The starting design was a nanobody that sat on a patch made mostly of loops on a bacterial peptide-methionine (R)-S-oxide reductase. All structures and outcomes here were computed, with each verdict resting on a predicted interface score and none on an experiment.

Target sequence: MNKTEKEWQKELSPEQFAICRKKGTERAFTGRYYDCKDTGTYLCSCCANELFSSETKYDSGSGWPSFWEPMEDAIKTESDNSIGMQRVEVLCKECGAHLGHVFEDGPQPTGLRYCINSVSLKLNKD

Starting nanobody: EVQLVESGGGVVQPGGSLRLSCVASRIAFKLPTAAWYRQTPGNQRDWLATIRRSGTTIYADSVKGRFTVSRDNAKNTVYLQMNSLRPEDTALYYCRDVLNQYWGQGTLVTVSS

Backbone model:
């Protein structure tokens, strides 16, 4: 997906653009999906790539949607030192949308917590 | 690109032990959270154990008490010690870099009398 920043700004809501293209973070406990229990597939809100199954979603208590594993080949990761600490950024593999970060404190089986902005997601309900 | 190479598989009698190794190469930093899985023909890969970069561990109920995962960060190596092996442990064993989503090629363990 090779859209310019200007093309994205035209297509996305201001909040979507700020988070997905400019690497913002929604406030904890304010997003659409942090406590969502519906079944389905979470898509990239920018490009509709399939990112996470509801089957891997769990309540981390963090105030953001949390998953222990993405769908196969759905995401890519990058080092992130932007706030004076080492984190691993999670991006949509298809369009590069900023999704959030992954931490090594999650549950079995993976031991990982993908901490994702609701604004970066769109649930395709079963 | 991360390459994961499993070794240590082989044929062992019931009740025996094996130690599997998984060496990660082409990593600038220590191997992150890693896991062991196994697979029998026609089935999904079954998760066995996870070891985080910190060294903390999680085990599937089916192997808890018999299998131990450990790591040597200086060697970028993760180990699976398998004790009290049973015929149902016969499988292809995979190491996984869970964070970067890489799989090794697998090492075969056969438990038979």
């Amino acid at each position: 997906m090779n859209k310019t920043e200007k093309e994205w700004q035209k297509e996305l809501s201001p909040e979507q653009f700020a988070i997905c293209r400019k690497k913002g973070t929604e406030r904890a406990f304010t997003g659409r999906y942090y406590d969502c229990k519906d079944t389905g597939t979470y898509l990239c809100s920018c490009c509709a790539n399939e990112l996470f199954s509801s089957e891997t979603k769990y309540d981390s208590g963090s105030g953001w949607p949390s998953f222990w594993e993405p769908m196969e080949d759905a995401i890519k990761t990058e080092s992130d030192n932007s706030i004076g600490m080492q984190r691993v950024e999670v991006l949509c593999k298809e369009c590069g949308a900023h999704l959030g970060h992954v931490f090594e404190d999650g549950p079995q089986p993976t031991g990982l917590r993908y901490c994702i902005n609701s604004v970066s997601l769109k649930l395709n309900k079963d | 690109e991360v390459q994961l190479v499993e070794s240590g598989g082989g044929v062992v009698q019931p009740g025996g032990s094996l130690r599997l190794s998984c060496v990660a190469s082409r990593i600038a930093f220590k191997l992150p959270t890693a896991a062991w899985y196994r697979q029998t023909p026609g089935n999904q890969r079954d998760w066995l154990a996870t070891i985080r970069r910190s060294g903390t561990t999680i085990y599937a109920d089916s192997v808890k008490g018999r299998f131990t995962v450990s790591r040597d960060n200086a060697k970028n190596t993760v180990y699976l010690q398998m004790n009290s092996l049973r015929p149902e442990d016969t499988a292809l064993y995979y190491c996984r870099d869970v964070l970067n989503q890489y799989w090794g090629q697998g090492t075969l363990v056969t438990v038979s009398s």

Numbering runs sequentially along each chain, without an antibody scheme. The nanobody's Thr33, in CDR1, hydrogen-bonded to target Glu104 and touched Leu112. In CDR2, Arg53 formed a salt bridge with Glu104, Arg52 hydrogen-bonded to the target backbone, and Ile58 leaned on target Gln108. Framework Trp47 lay against target Gln108 and Pro109 and, like CDR2's Thr50, hydrogen-bonded to the Pro109 backbone. In CDR3, Arg96 paired with target Glu69, Val98 touched target Thr110 and Leu112, and Leu99 met target Val102 and Leu112.

## Mutant 1: P32L/R52F

P32L/R52F ranked far lower than the starting design. Pro32, in CDR1, had only grazed target Glu104, whereas Arg52 had hydrogen-bonded to the backbone of target Glu104, Gly106 and Gly111. The mutant could not be placed reliably. Phenylalanine's ring cannot donate such bonds, a plausible cause, although the replacements were not separated.

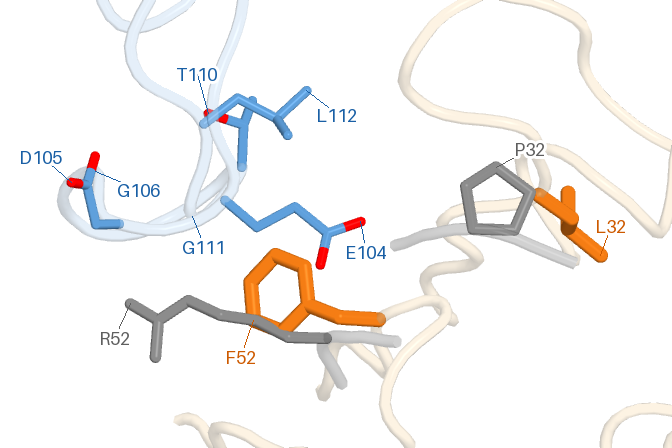
P32L/R52F near target Glu104, Gly106 and Gly111, with old side chains in gray, new ones in orange and target residues in blue. Only one of the repeated predictions is pictured each time, with dashes for its possible hydrogen bonds; the description keeps to bonds found in a majority of the models.

## Mutant 2: I58L

I58L, in CDR2, was predicted to be advantageous and became the running best. Leucine rested against target Gln108 just as isoleucine had, while the nanobody's Thr33 lost some contact with Glu104. The contacts did not explain the gain, though moving the branch one carbon outward may have improved the fit.

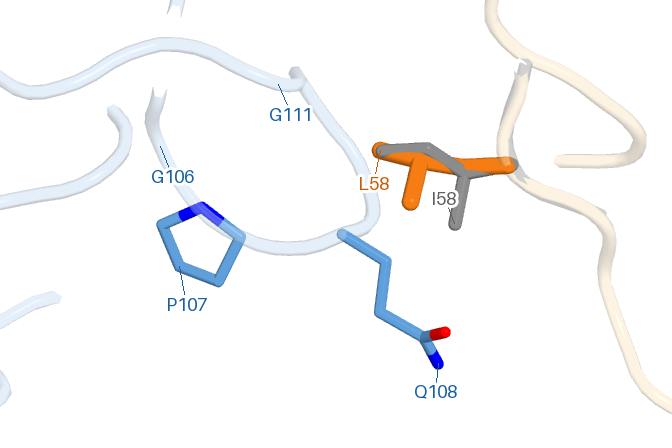
I58L beside target Pro107 and Gln108.

## Mutant 3: R52L/R96K

With R52L/R96K, predicted affinity decreased sharply from the running best. The nanobody adopted a different pose, with Leu52 against target Glu55 and Trp68, in place of arginine's backbone bonds. Lys96 kept a positive charge but found no stable partner, so the salt bridge to target Glu69 was gone. Either loss could have unseated the original pose.

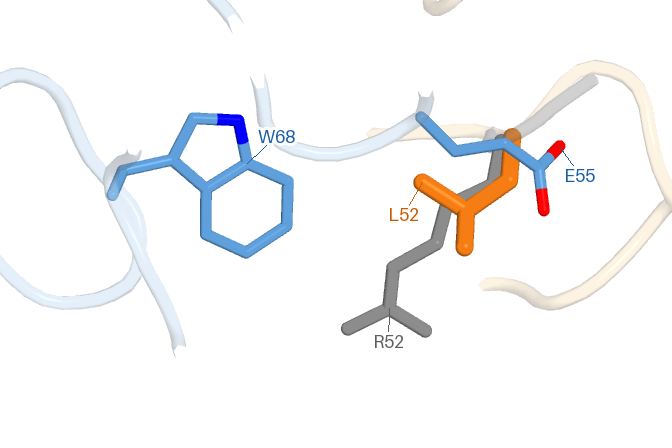
R52L near target Glu55 and Trp68, with the old binder laid onto the new pose.

## Mutant 4: R53T

R53T was superior by the score and was carried forward alongside I58L. Arginine's salt bridge with target Glu104 gave way to hydrogen bonds from both the backbone and the side chain of Thr53, which stayed close against the glutamate. The nanobody's Arg52 also gained contact with Glu104, while Thr33 lost its backbone bond to it. A short hydroxyl side chain apparently suited this spot better than a long, flexible, charged one.

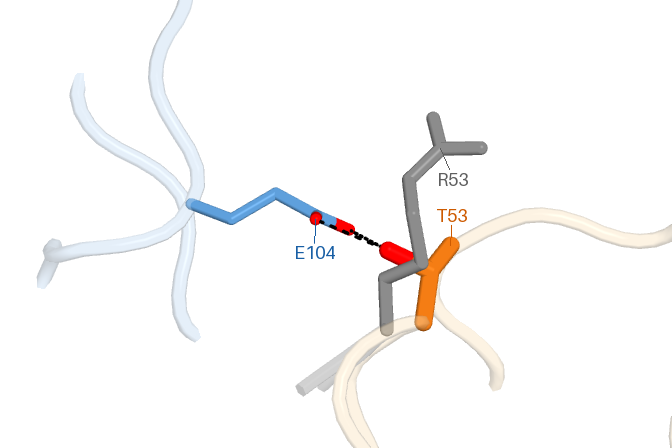
R53T beside target Glu104.

## Mutant 5: T33V

T33V was predicted to be tolerated, leaving the running best unchanged. Valine swapped threonine's hydroxyl for a methyl group, giving up the hydrogen bond to target Glu104 but nestling against both Glu104 and Leu112. The nanobody's Leu99 lost touch with Leu112. The hydroxyl therefore seemed dispensable.

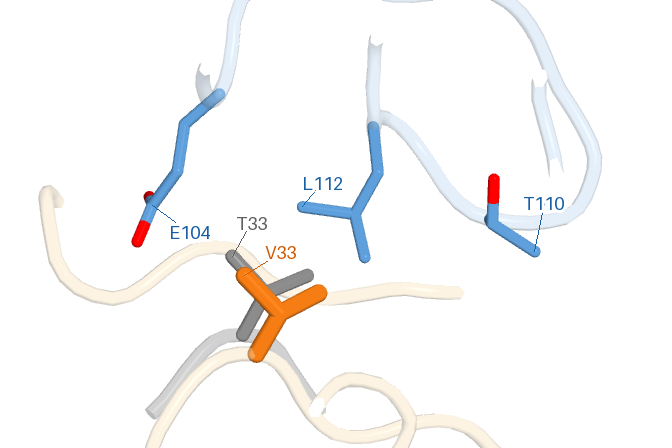
T33V near target Glu104 and Leu112.

## Mutant 6: R52I/L99P

R52I/L99P was predicted to be severely damaging. Ile52 still touched target Glu104 but made none of arginine's backbone bonds, and Pro99 kept target Leu112 while losing Val102. Polar and hydrophobic contacts thus disappeared together, and their shares of the damage were unknown.

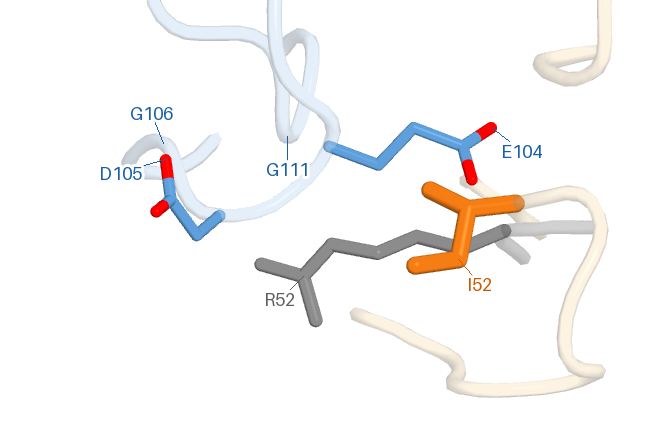
R52I near target Glu104, Gly106 and Gly111.

## Mutant 7: L99V

L99V ranked lower than the running best. The shorter valine still touched target Leu112 but no longer reached Val102, on a neighbouring strand. A new hydrogen bond from the nanobody's Asn100 to target Thr77 did not make up the difference, suggesting that leucine's reach into this hydrophobic patch mattered.

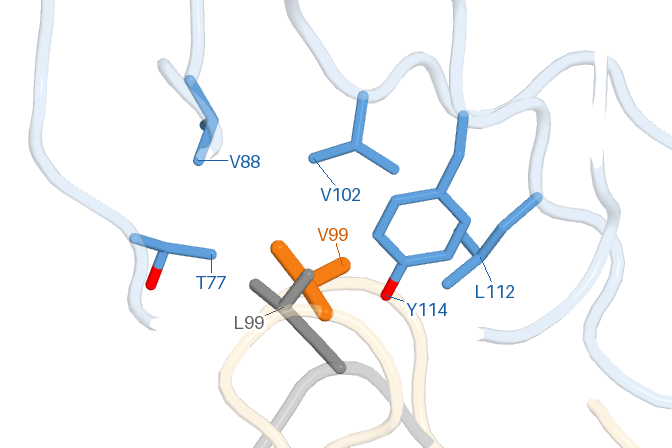
L99V near target Val102, Leu112 and Thr77.

## Mutant 8: T53N

Predicted affinity decreased with T53N. Threonine had held target Glu104 through backbone and side-chain hydrogen bonds, whereas asparagine scarcely brushed it. Being small and polar was evidently insufficient, perhaps because the amide placed its donor differently from the hydroxyl.

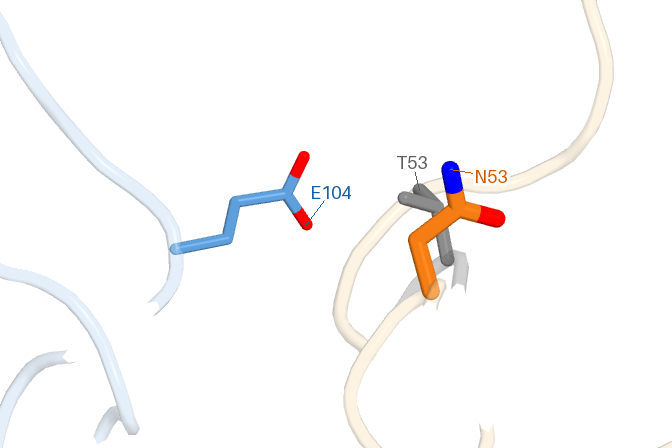
T53N beside target Glu104.

## Mutant 9: T53Y

T53Y was inferior to the running best by the score. Tyr53 retained the backbone bond to target Glu104 but lost threonine's side-chain bond and snug contact. Its hydroxyl, at the far end of a rigid ring, probably lay too far out to substitute.

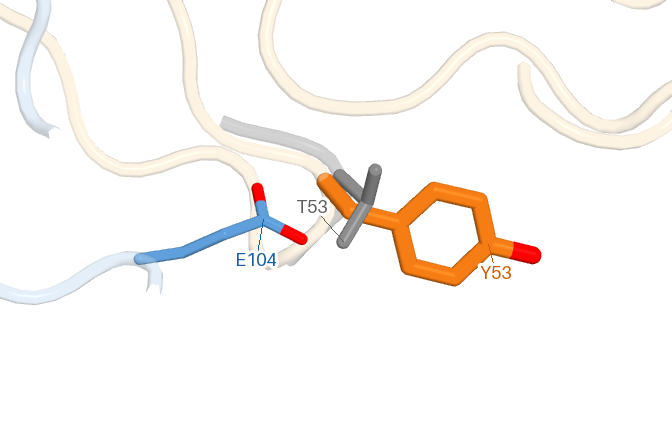
T53Y beside target Glu104.

## Mutant 10: T33A/V98T

T33A/V98T ranked about level with the running best and was not kept. Ala33 lost the side-chain bond to target Glu104 and the contact with Leu112, but lay against Glu104 and bonded to it through its backbone. Thr98 stayed against target Thr110 and added a hydrogen bond to its backbone, while giving up Leu112. Gains and losses may have cancelled.

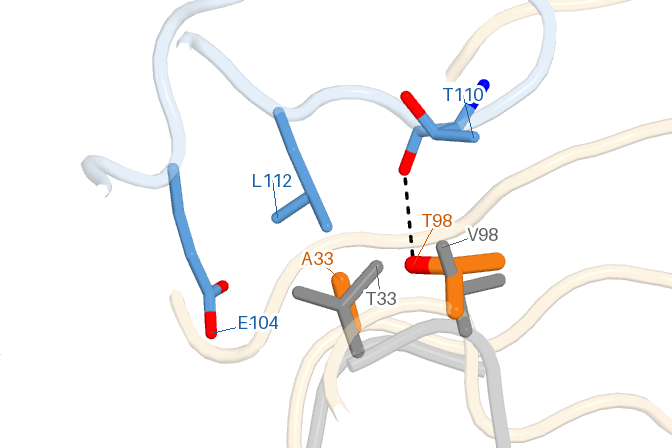
T33A/V98T near target Glu104, Thr110 and Leu112.

## Mutant 11: L58S

L58S caused a large decrease in predicted affinity. Leucine had lain against target Gln108, whereas serine made only glancing contact with Gln108 and Pro109. Although glutamine has a polar tip, this stretch of the target seemed to need a sizeable nonpolar side chain against it.

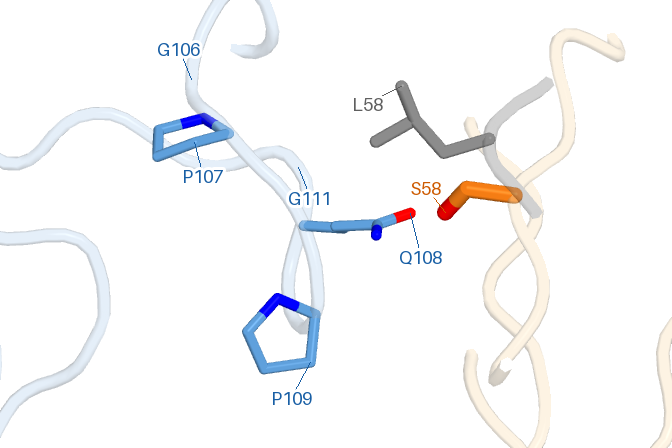
L58S near target Gln108 and Pro109.

## Mutant 12: R96S/V98A

R96S/V98A ranked far below the running best. Arg96 had supplied the salt bridge to target Glu69, and Val98 had covered target Thr110 and Leu112. With both shortened, the prediction settled on no trustworthy placement. Losing the charge pair and the nonpolar contact together could account for that, but neither replacement was tested alone.

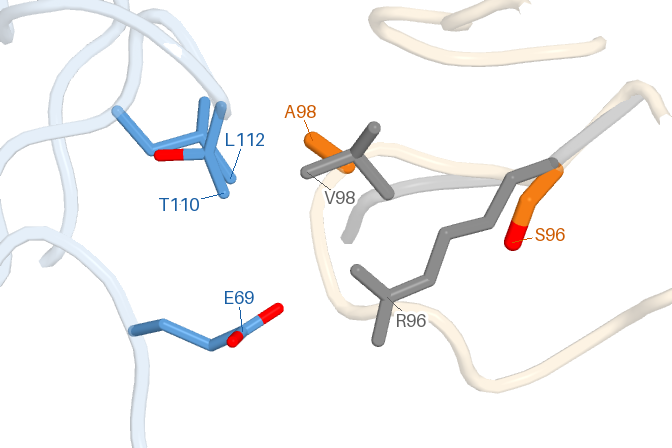
R96S/V98A near target Glu69, Thr110 and Leu112, with the mutant laid onto the earlier design's pose.

## Mutant 13: T53H/L99F

T53H/L99F was markedly inferior by the score. His53, like tyrosine earlier, kept only the backbone bond to target Glu104. Phe99 retained target Val102 and Leu112 and extended to Thr77 and Val88. That broader contact did not rescue the pair, and whether the phenylalanine itself helped or hurt remained open.

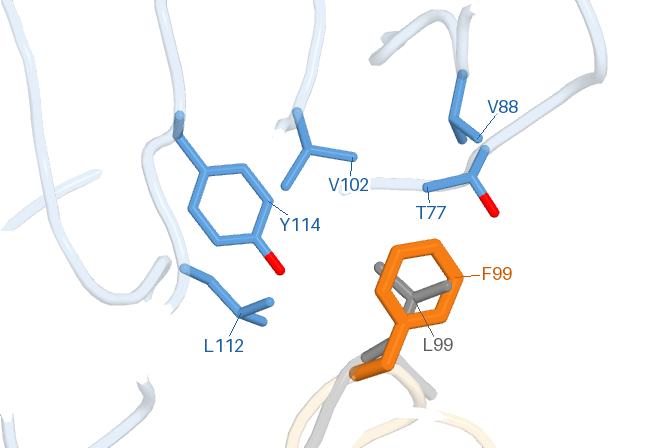
L99F among target Thr77, Val88, Val102 and Leu112.

## Mutant 14: L58T

L58T was predicted to be strongly damaging. Threonine hardly reached target Gln108, and the nanobody's Arg52 lost its bond to the backbone of target Gly111. Together with the serine result, this suggested that a short polar residue left the contact underfilled and might also loosen neighbouring bonds.

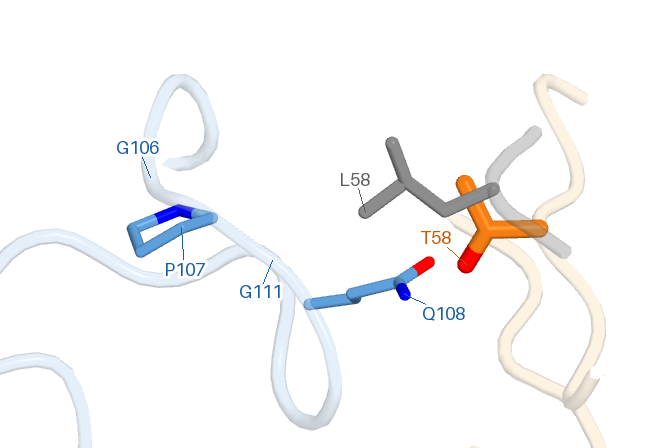
L58T near target Gln108 and Gly111.

## Mutant 15: R52P/Y59I

For R52P/Y59I, predicted affinity decreased relative to the running best. Pro52 touched target Glu104 without arginine's backbone bonds. Tyr59, also in CDR2, had only skimmed target Gln108, and isoleucine made no lasting contact. The nanobody's Leu99 also slipped off Leu112. The missing bonds were a likely cause, though the contacts did not show why this pair suffered less than the others lacking Arg52.

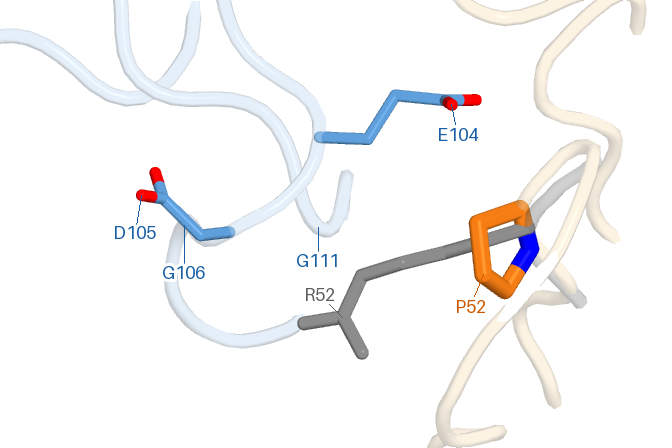
R52P near target Glu104, Gly106 and Gly111.

## Mutant 16: T33V/V98N

T33V/V98N ranked higher and became the running best. Val33 again traded the hydrogen bond to target Glu104 for close contact with Glu104 and Leu112, and the nanobody's Leu99 again lost Leu112. Asn98 also left Leu112, but stayed against target Thr110 and hydrogen-bonded to its backbone. Since T33V alone had been neutral, the gain pointed to V98N, at least alongside Val33. The new bond was not a full explanation, because Thr98 had made a similar one alongside Ala33 without a net gain.

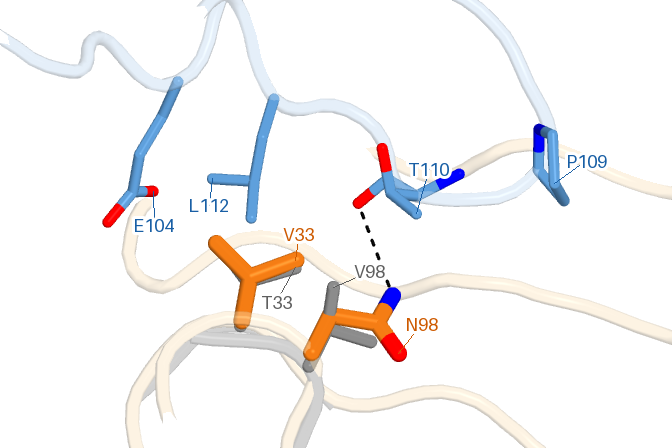
T33V/V98N near target Glu104, Thr110 and Leu112.

## The final design

The best design overall carried T33V/R53T/I58L/V98N and ranked far higher than the start. Its interface was predicted with confidence and included hydrogen bonds from the nanobody's Gln101 to the backbone of target Pro70 and Asp73.

Final nanobody: EVQLVESGGGVVQPGGSLRLSCVASRIAFKLPVAAWYRQTPGNQRDWLATIRTSGTTLYADSVKGRFTVSRDNAKNTVYLQMNSLRPEDTALYYCRDNLNQYWGQGTLVTVSS

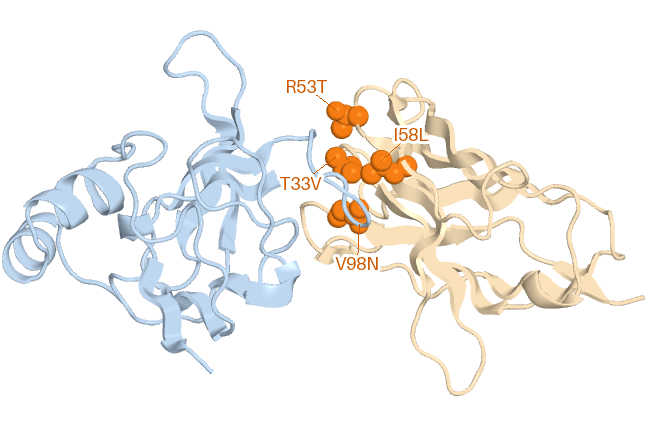
The whole final complex, with the target in pale blue, the nanobody in pale orange and the side chains that differ from the start as orange spheres.

## What this target wants from a binder

The predictions favored a binder that hydrogen-bonded to the target loop from Glu104 to Leu112 and set nonpolar side chains against it. On the nanobody, that meant Arg52 for the loop's backbone, with Arg96 pairing with target Glu69 nearby. Every mutant lacking either arginine ranked lower, although each carried a second replacement. Trp47 and Thr50 held target Pro109 in both the starting and final designs but were never varied.

Position 53 did best with threonine's short hydroxyl side chain against target Glu104, and position 58 with leucine against target Gln108. Position 99 favored leucine, long enough to reach target Val102. Position 33 accepted small residues with or without a hydroxyl, and position 98 did best with asparagine bonding to the backbone of target Thr110, in company with Val33.

The predictions argued against giving up either arginine, placing short polar residues at 58, using asparagine or an aromatic ring at 53, and shortening the side chain at 99.